Interviewer: The target is a DUF5343 domain-containing protein from Bacillota.

Target sequence: MAVTRNFDYPSFSTLSLETFLKSAAEARPNRVDLTYLTEFVGLPAKNADLLLSGLLTLGFINSDGGVTMEGRLAVSDQTRPSAFGSAFTRVYGEMLVVLLENDEFNLDQVHQFLDARTDLKLSGRQKVAAVFRYLLLNGDREDIKARFSQKKCFAT

Starting minibinder: SISDATLKSLAKAYESLSVEDGITLVYGVLGDDLLDASVERFMKHLSPAHAKQFRAEVKKIEEADAQ

Structure prediction before any mutation:
Amino acid sequence: MAVTRNFDYPSFSTLSLETFLKSAAEARPNRVDLTYLTEFVGLPAKNADLLLSGLLTLGFINSDGGVTMEGRLAVSDQTRPSAFGSAFTRVYGEMLVVLLENDEFNLDQVHQFLDARTDLKLSGRQKVAAVFRYLLLNGDREDIKARFSQKKCFAT
Amino acid sequence: SISDATLKSLAKAYESLSVEDGITLVYGVLGDDLLDASVERFMKHLSPAHAKQFRAEVKKIEEADAQ
């Protein structure tokens, strides 16, 4: 769990996440590691590596690969929107503070933030923006709005 | 290996979005290895106009990354 800069945003393939979630909903693993993702789920190695890192950042696994309570919620269709919403506001909190004026979280502003605050190349910024949008669209919108309003209030 | 049905669905979604949102969707859905392995198959599901547009956007990203 190395910190290379102030912001370590997930950049995994969203198809990889969906494939994992579908498999994990049936298998209900207690641990998720690279072997599980490549051999049981069948993800290509680089996609699996990025997803494993992203699951840790989202708080769905711990550093041992053990599935957390938030990971259990994310794997279940019924509670996934809540788990995504919680992870979204926690992971993107600093970005959201900067983007306070935009109800739709304009992707241009996300790109500008990433360009200014990270050393990601354009392709990396595209992948980060995609995960941001995915979690926003699949997270509980009312939860996200409520948490964003609270964070905005306290950020000032 | 990504199914042809998935690539077809992704192509329909790409064509229904703005260029900016469509590019972000495709890069986000496929990621590194899947995009590299699938891009030519993906483009075959696009109209000629959208395939030309997509190729131009990918080239812009590759050029930006090379700098």

All structures and changes in binding here are predictions, not measurements.

How does the binder fare with Gly28Ala+Gly31Tyr?

Designer: It suffers a large predicted loss, with no reliable bound structure. Gly28, in helix 2, originally hydrogen-bonds through its backbone to the target's Thr14, while Gly31, in the following loop, grazes target Ser13. So close a backbone approach may leave no room for a side chain, but either mutation could be responsible.

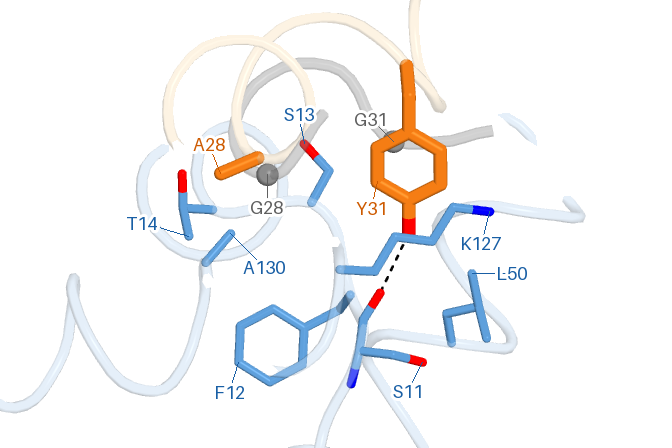
Gly28Ala+Gly31Tyr near target Ser13, Thr14 and Lys127, with old side chains gray, new ones orange and target residues blue. These views use one predicted model apiece and draw its polar contacts as dashes; the text counts only contacts that most of the models share.

Interviewer: What about Thr24Ser+Ile61Met?

Designer: That mutant is predicted to bind far more weakly, and its placement is uncertain. Thr24, in helix 2, normally rests against target Leu107, Ala129 and Ala130 and hydrogen-bonds to Gln126. Ile61, in helix 4, meets target Leu122, Ser123 and Gln126. Both replacements remove a branched shape that may fit these surfaces.

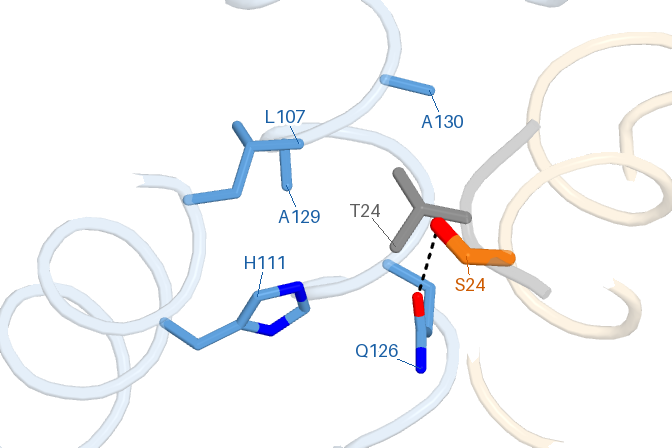
Thr24Ser beside target Leu107, Gln126, Ala129 and Ala130.

Interviewer: And Thr24Tyr alone?

Designer: It is expected to reduce affinity. No dependable complex emerges, but the ring is plausibly too large for the space threonine fills.

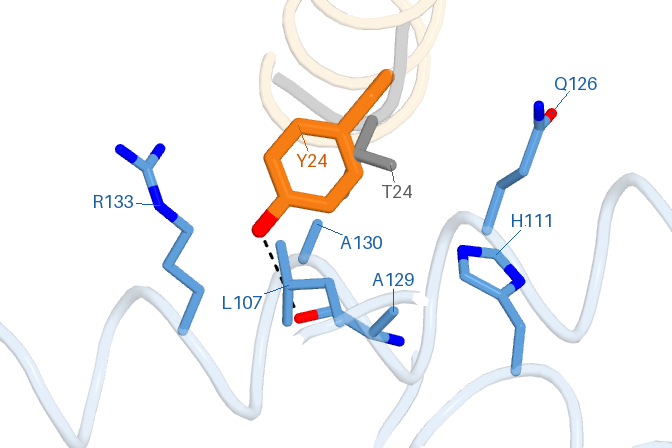
Thr24Tyr among target Leu107, Gln126, Ala129 and Ala130.

Interviewer: What does Glu20Asn do?

Designer: It brings a predicted gain and replaces the starting design as the incumbent, the base for further mutations. Glu20, in helix 2, puts a negative charge near the target's Asp108. Neutral asparagine only brushes that residue and probably relieves the repulsion, although binder Leu34 loses its contact with target Asn47.

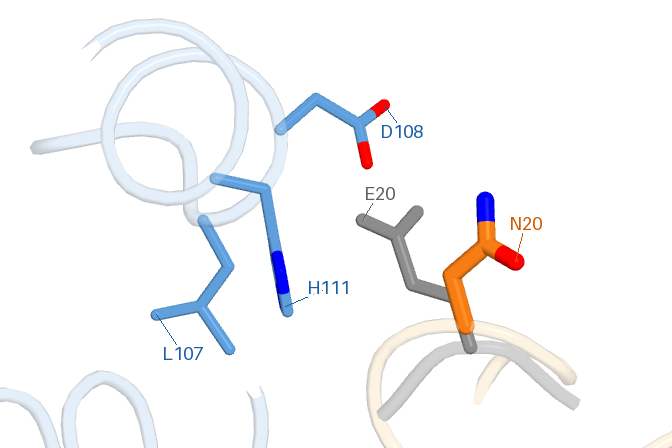
Glu20Asn with target Leu107, Asp108 and His111.

Interviewer: How does Leu25Tyr compare with that incumbent?

Designer: Predicted binding is essentially unchanged, so leucine stays. Either side chain at this helix 2 position merely skims target Arg133, so the ring finds little to do. A salt bridge from binder Asp32 to target Lys46 disappears without evident net cost.

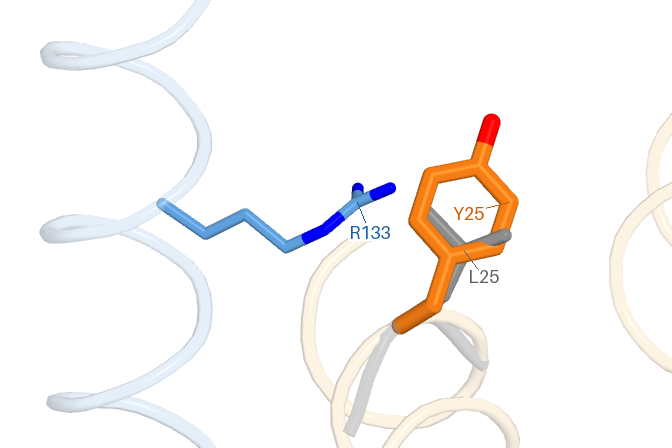
Leu25Tyr beside target Arg133.

Interviewer: What comes of Asp21Glu+Arg55Lys?

Designer: This mutant is predicted to bind much more tightly and becomes the incumbent. Asp21, in helix 2, hardly reaches target Leu107. Glutamate, one methylene longer, lies against it and forms a salt bridge with target Arg133. Position 55, in helix 4, makes no lasting target contact either way. The extra reach is the likelier cause, though neither mutation is tested alone.

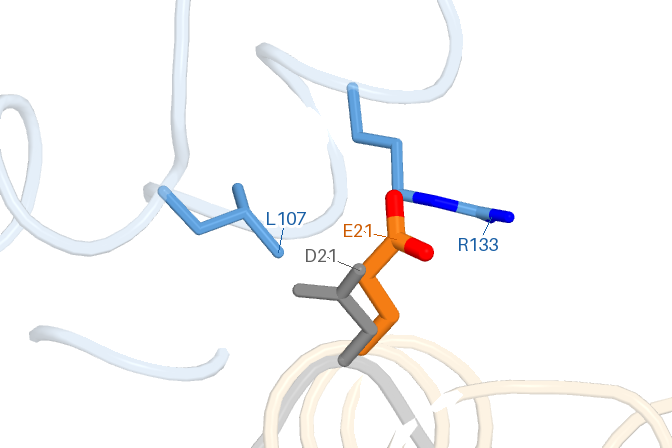
Asp21Glu with target Leu107 and Arg133.

Interviewer: And Lys8Ala+Ser9Asp+Lys12Glu?

Designer: It is a poorer predicted binder and is dropped. These helix 1 positions have no stable contact with the target before or after. The binder becomes more negative, but the contacts don't explain the loss.

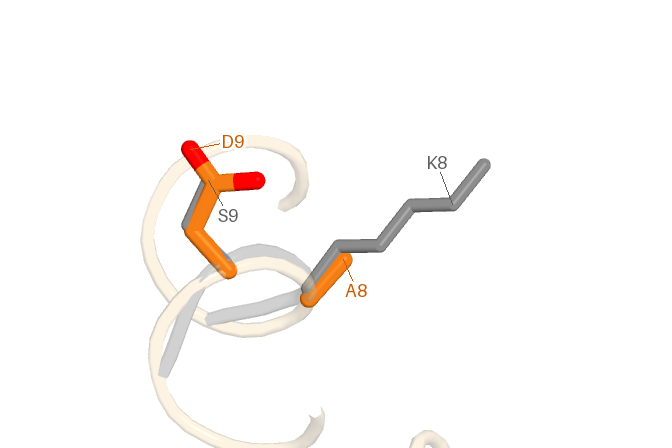
Lys8Ala+Ser9Asp, with no target residue near enough to draw.

Interviewer: What about Thr6Val+Lys12Glu+Leu35Asn?

Designer: That combination is expected to enhance affinity, and all three mutations join the incumbent. In helix 1, Val6 lightly touches target Leu15, which threonine does not steadily reach. Position 12 and loop position 35 stay out of the interface, while binder Asp33 gains a hydrogen bond to target Asn47. The nonpolar touch or a shifted loop might help, but no single mutation can take the credit.

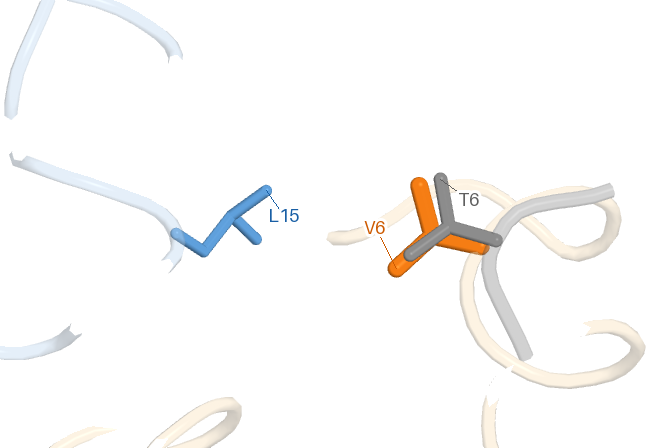
Thr6Val near target Leu15.

Interviewer: How does Glu21Phe do?

Designer: It gives a predicted loss, so glutamate remains. The ring contacts target Phe105 as well as Leu107 but cannot form the salt bridge with Arg133. Added hydrophobic contact seems a poor trade for glutamate's combination of reach and charge.

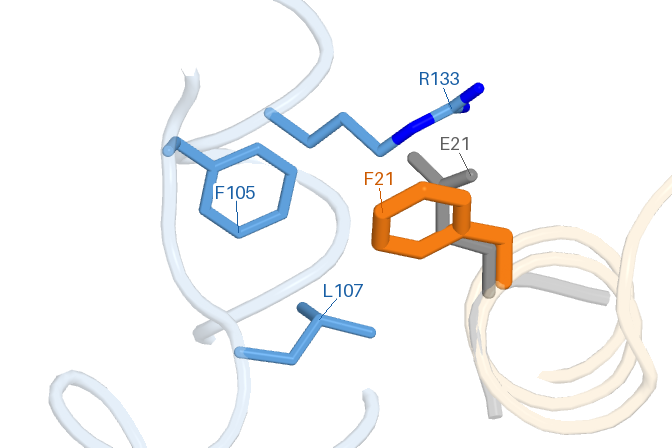
Glu21Phe with target Phe105, Leu107 and Arg133.

Interviewer: What happens with Asp32Glu+Asp33Val?

Designer: By the model, it is less likely to bind, and the incumbent stands. In the loop, Glu32 keeps aspartate's contact with target Lys46 and salt bridge to Lys127, and also reaches Leu50. Val33, however, has no polar side chain to maintain the hydrogen bond to target Asn47, which may be the costly part.

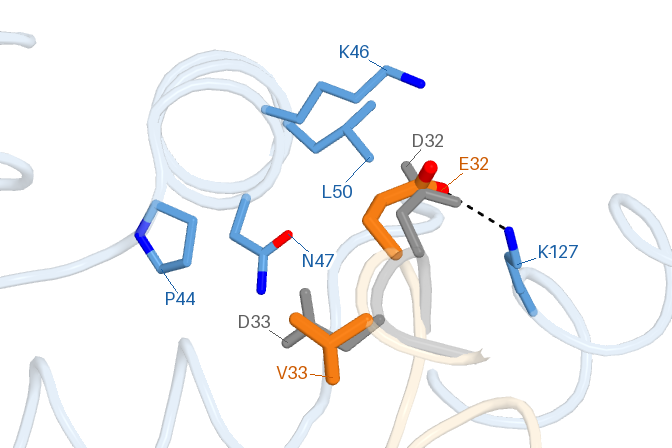
Asp32Glu+Asp33Val near target Lys46, Asn47, Leu50 and Lys127.

Interviewer: And Ile2Lys+Asn20Ala+Ile61Ala?

Designer: Predicted affinity falls sharply, leaving no trustworthy complex to inspect. In the incumbent, Ile2 sits in a loop against target Leu15, and Asn20 only brushes target Leu107 and Asp108. Lysine would put a charge beside leucine, and Ala61 would give up much of isoleucine's packing on target Leu122, Ser123 and Gln126. Either could hurt, but the three effects can't be separated.

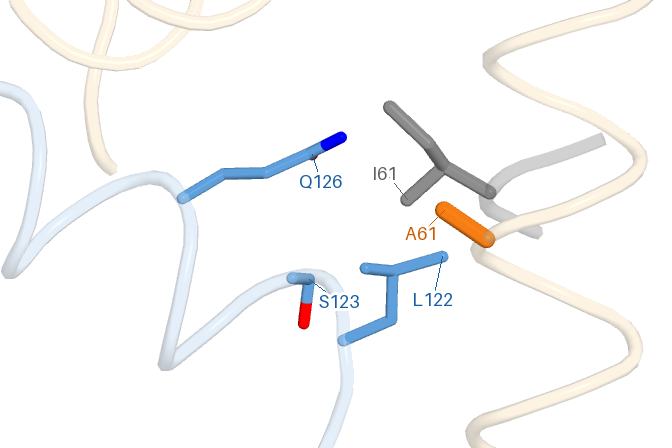
Ile61Ala beside target Leu122, Ser123 and Gln126.

Interviewer: How about Leu25Lys+Asp33Asn+Ile61Leu?

Designer: It is a much poorer predicted binder. Leu61 still meets target Leu122 but loses Ser123 and Gln126, suggesting that where the side chain branches matters. Lys25 loses the faint contact with target Arg133, whose charge might repel it. Asn33 keeps the hydrogen bond to target Asn47, making it a less obvious suspect, though it does remove a charge.

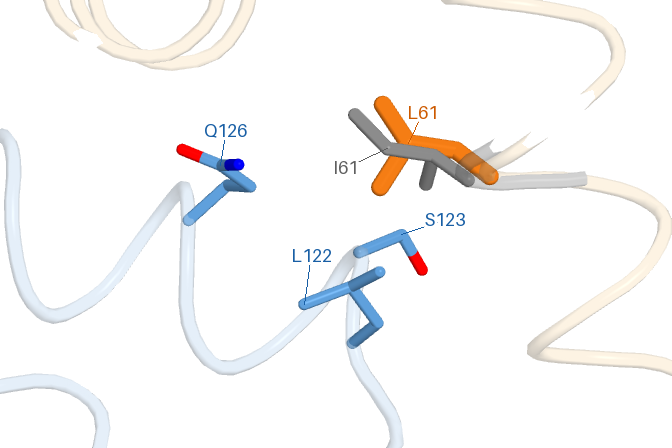
Ile61Leu with target Leu122, Ser123 and Gln126.

Interviewer: What does Leu25Phe+Asp32Glu give?

Designer: About the same predicted affinity, so neither mutation is kept. Phe25, like leucine, just grazes target Arg133, and Glu32 again adds target Leu50 while holding Lys127. Binder Glu21 loses its salt bridge to target Arg133, so either something compensates or that bridge matters less than it seemed. The tolerance of Glu32 here also points toward Val33 as the earlier problem.

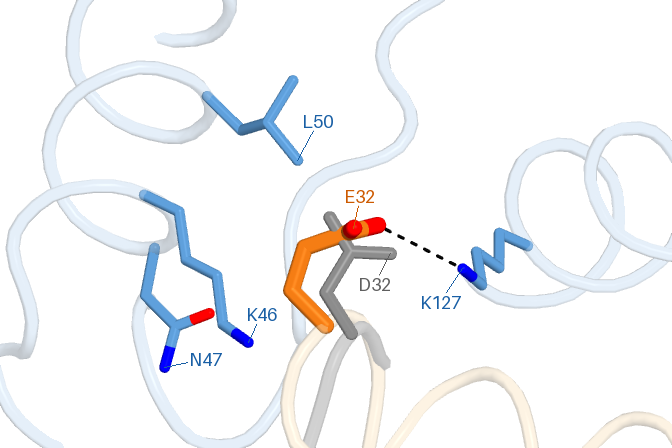
Asp32Glu near target Lys46, Asn47, Leu50 and Lys127.

Interviewer: And Glu21Leu+Gly28His?

Designer: The pair is expected to reduce affinity greatly, and the binder cannot be placed with confidence. Leucine removes the charge facing target Arg133, while histidine adds bulk where the binder's backbone meets target Thr14. Both mutants that replace Gly28 fare very badly, consistent with crowding, though each carries another mutation.

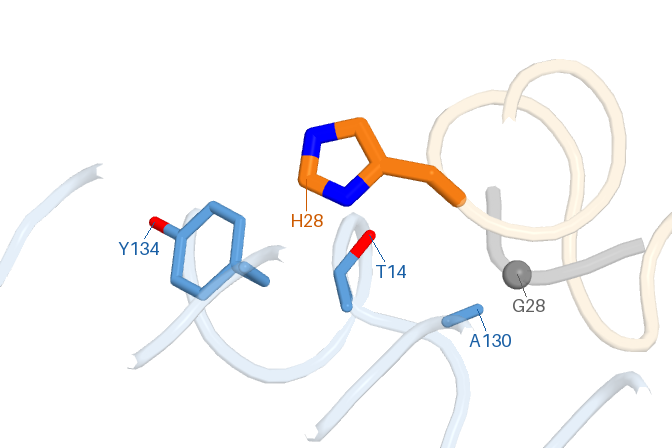
Gly28His with target Thr14, Ala130 and Tyr134.

Interviewer: What is the effect of Gly31Asp?

Designer: The mutant is predicted to bind more weakly. Glycine lightly touches target Ser13 and Lys127, whereas aspartate skims Asn47 and Lys127 without gaining a salt bridge. Binder Asp33 also loses its hydrogen bond to target Asn47, so a side chain here may disturb the loop.

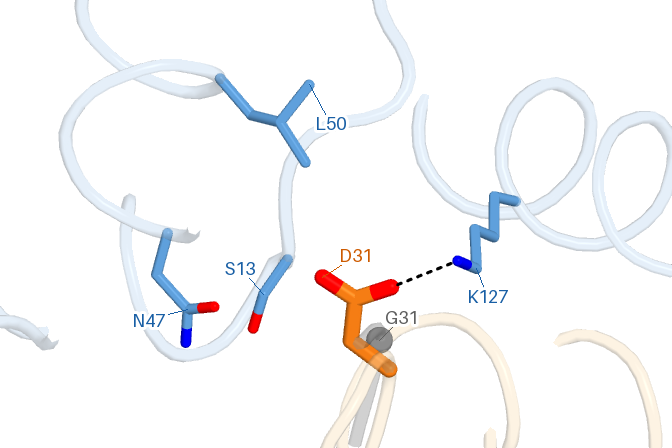
Gly31Asp among target Ser13, Asn47, Leu50 and Lys127.

Interviewer: How does Tyr27Leu+Gly31Pro fare?

Designer: It is a predicted loss. Tyr27, in helix 2, lies against target Ser123 and Gln126; leucine keeps only Gln126 of the two, and Pro31 makes no lasting contact. The backbones of binder Leu27 and Leu30 gain hydrogen bonds to target Lys127. However, binder Val29 and Asp33 lose theirs to target Ser13 and Asn47, and binder Asp32 leaves target Lys46. Rigid proline may reshape the loop, though the missing ring could matter too.

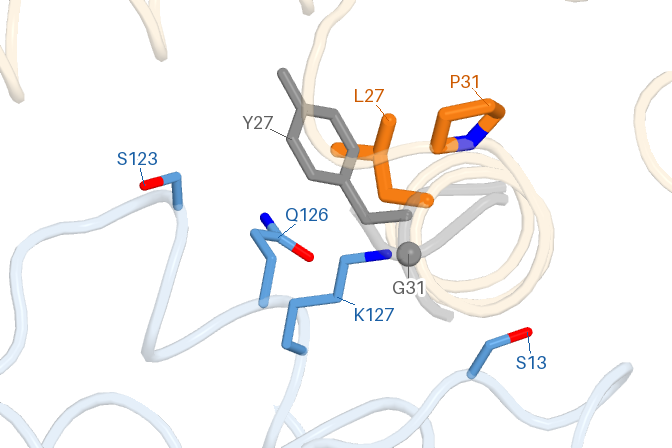
Tyr27Leu+Gly31Pro near target Ser13, Ser123, Gln126 and Lys127.

Interviewer: What about Asp65Ala?

Designer: By the model, it is far less likely to bind, and no convincing complex forms. Asp65, in helix 4, rests on target Lys121, bonds to it through its own backbone, and hydrogen-bonds to the backbones of target Leu122 and Ser123 and to the serine's side chain. Its carboxylate appears to cap the start of a target helix, where backbone NH groups need partners. Alanine's methyl cannot do that.

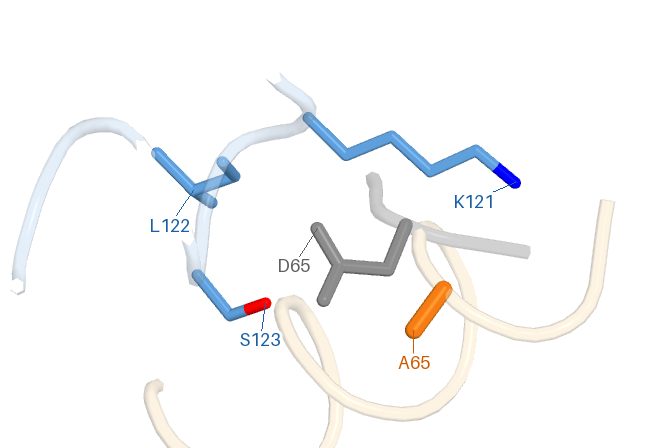
Asp65Ala beside target Lys121, Leu122 and Ser123.

Interviewer: Which design comes out best overall?

Designer: The incumbent carrying Thr6Val+Lys12Glu+Glu20Asn+Asp21Glu+Leu35Asn+Arg55Lys. It is predicted to bind far more tightly than the starting design, with a confidently modelled interface.

Final sequence: SISDAVLKSLAEAYESLSVNEGITLVYGVLGDDLNDASVERFMKHLSPAHAKQFKAEVKKIEEADAQ

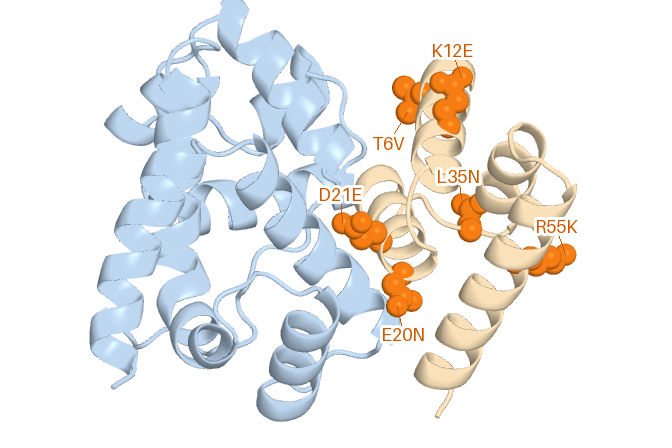
The whole final complex, with the target pale blue, the binder pale orange and side chains that differ from the start as orange spheres.

Interviewer: So what does this target want from a binder?

Designer: In helix 2, the predictions favor a neutral residue at 20 near target Asp108, glutamate at 21 reaching target Leu107 and Arg133, and compact threonine at 24. They support keeping Tyr27 against target Ser123 and Gln126, and Gly28 where the binder's backbone at 28 and 29 bonds to target Thr14 and Ser13.

In the following loop, they favor glycine at 31, an acid at 32 for target Lys127, and a hydrogen-bonding side chain at 33 for target Asn47. Elsewhere, binder Ile2 covers target Leu15, while binder Ile61, Ala64 and especially Asp65 hold the patch around target Leu122. The preferences at 2, 27, 28, 32, 33 and 61 rest on combined mutations and are less certain.

The predictions argue against bulk at 24 or 28, a negative charge at 20, and nonpolar replacements for the acids at 21 and 65. Aromatic rings at 25 bring no predicted benefit.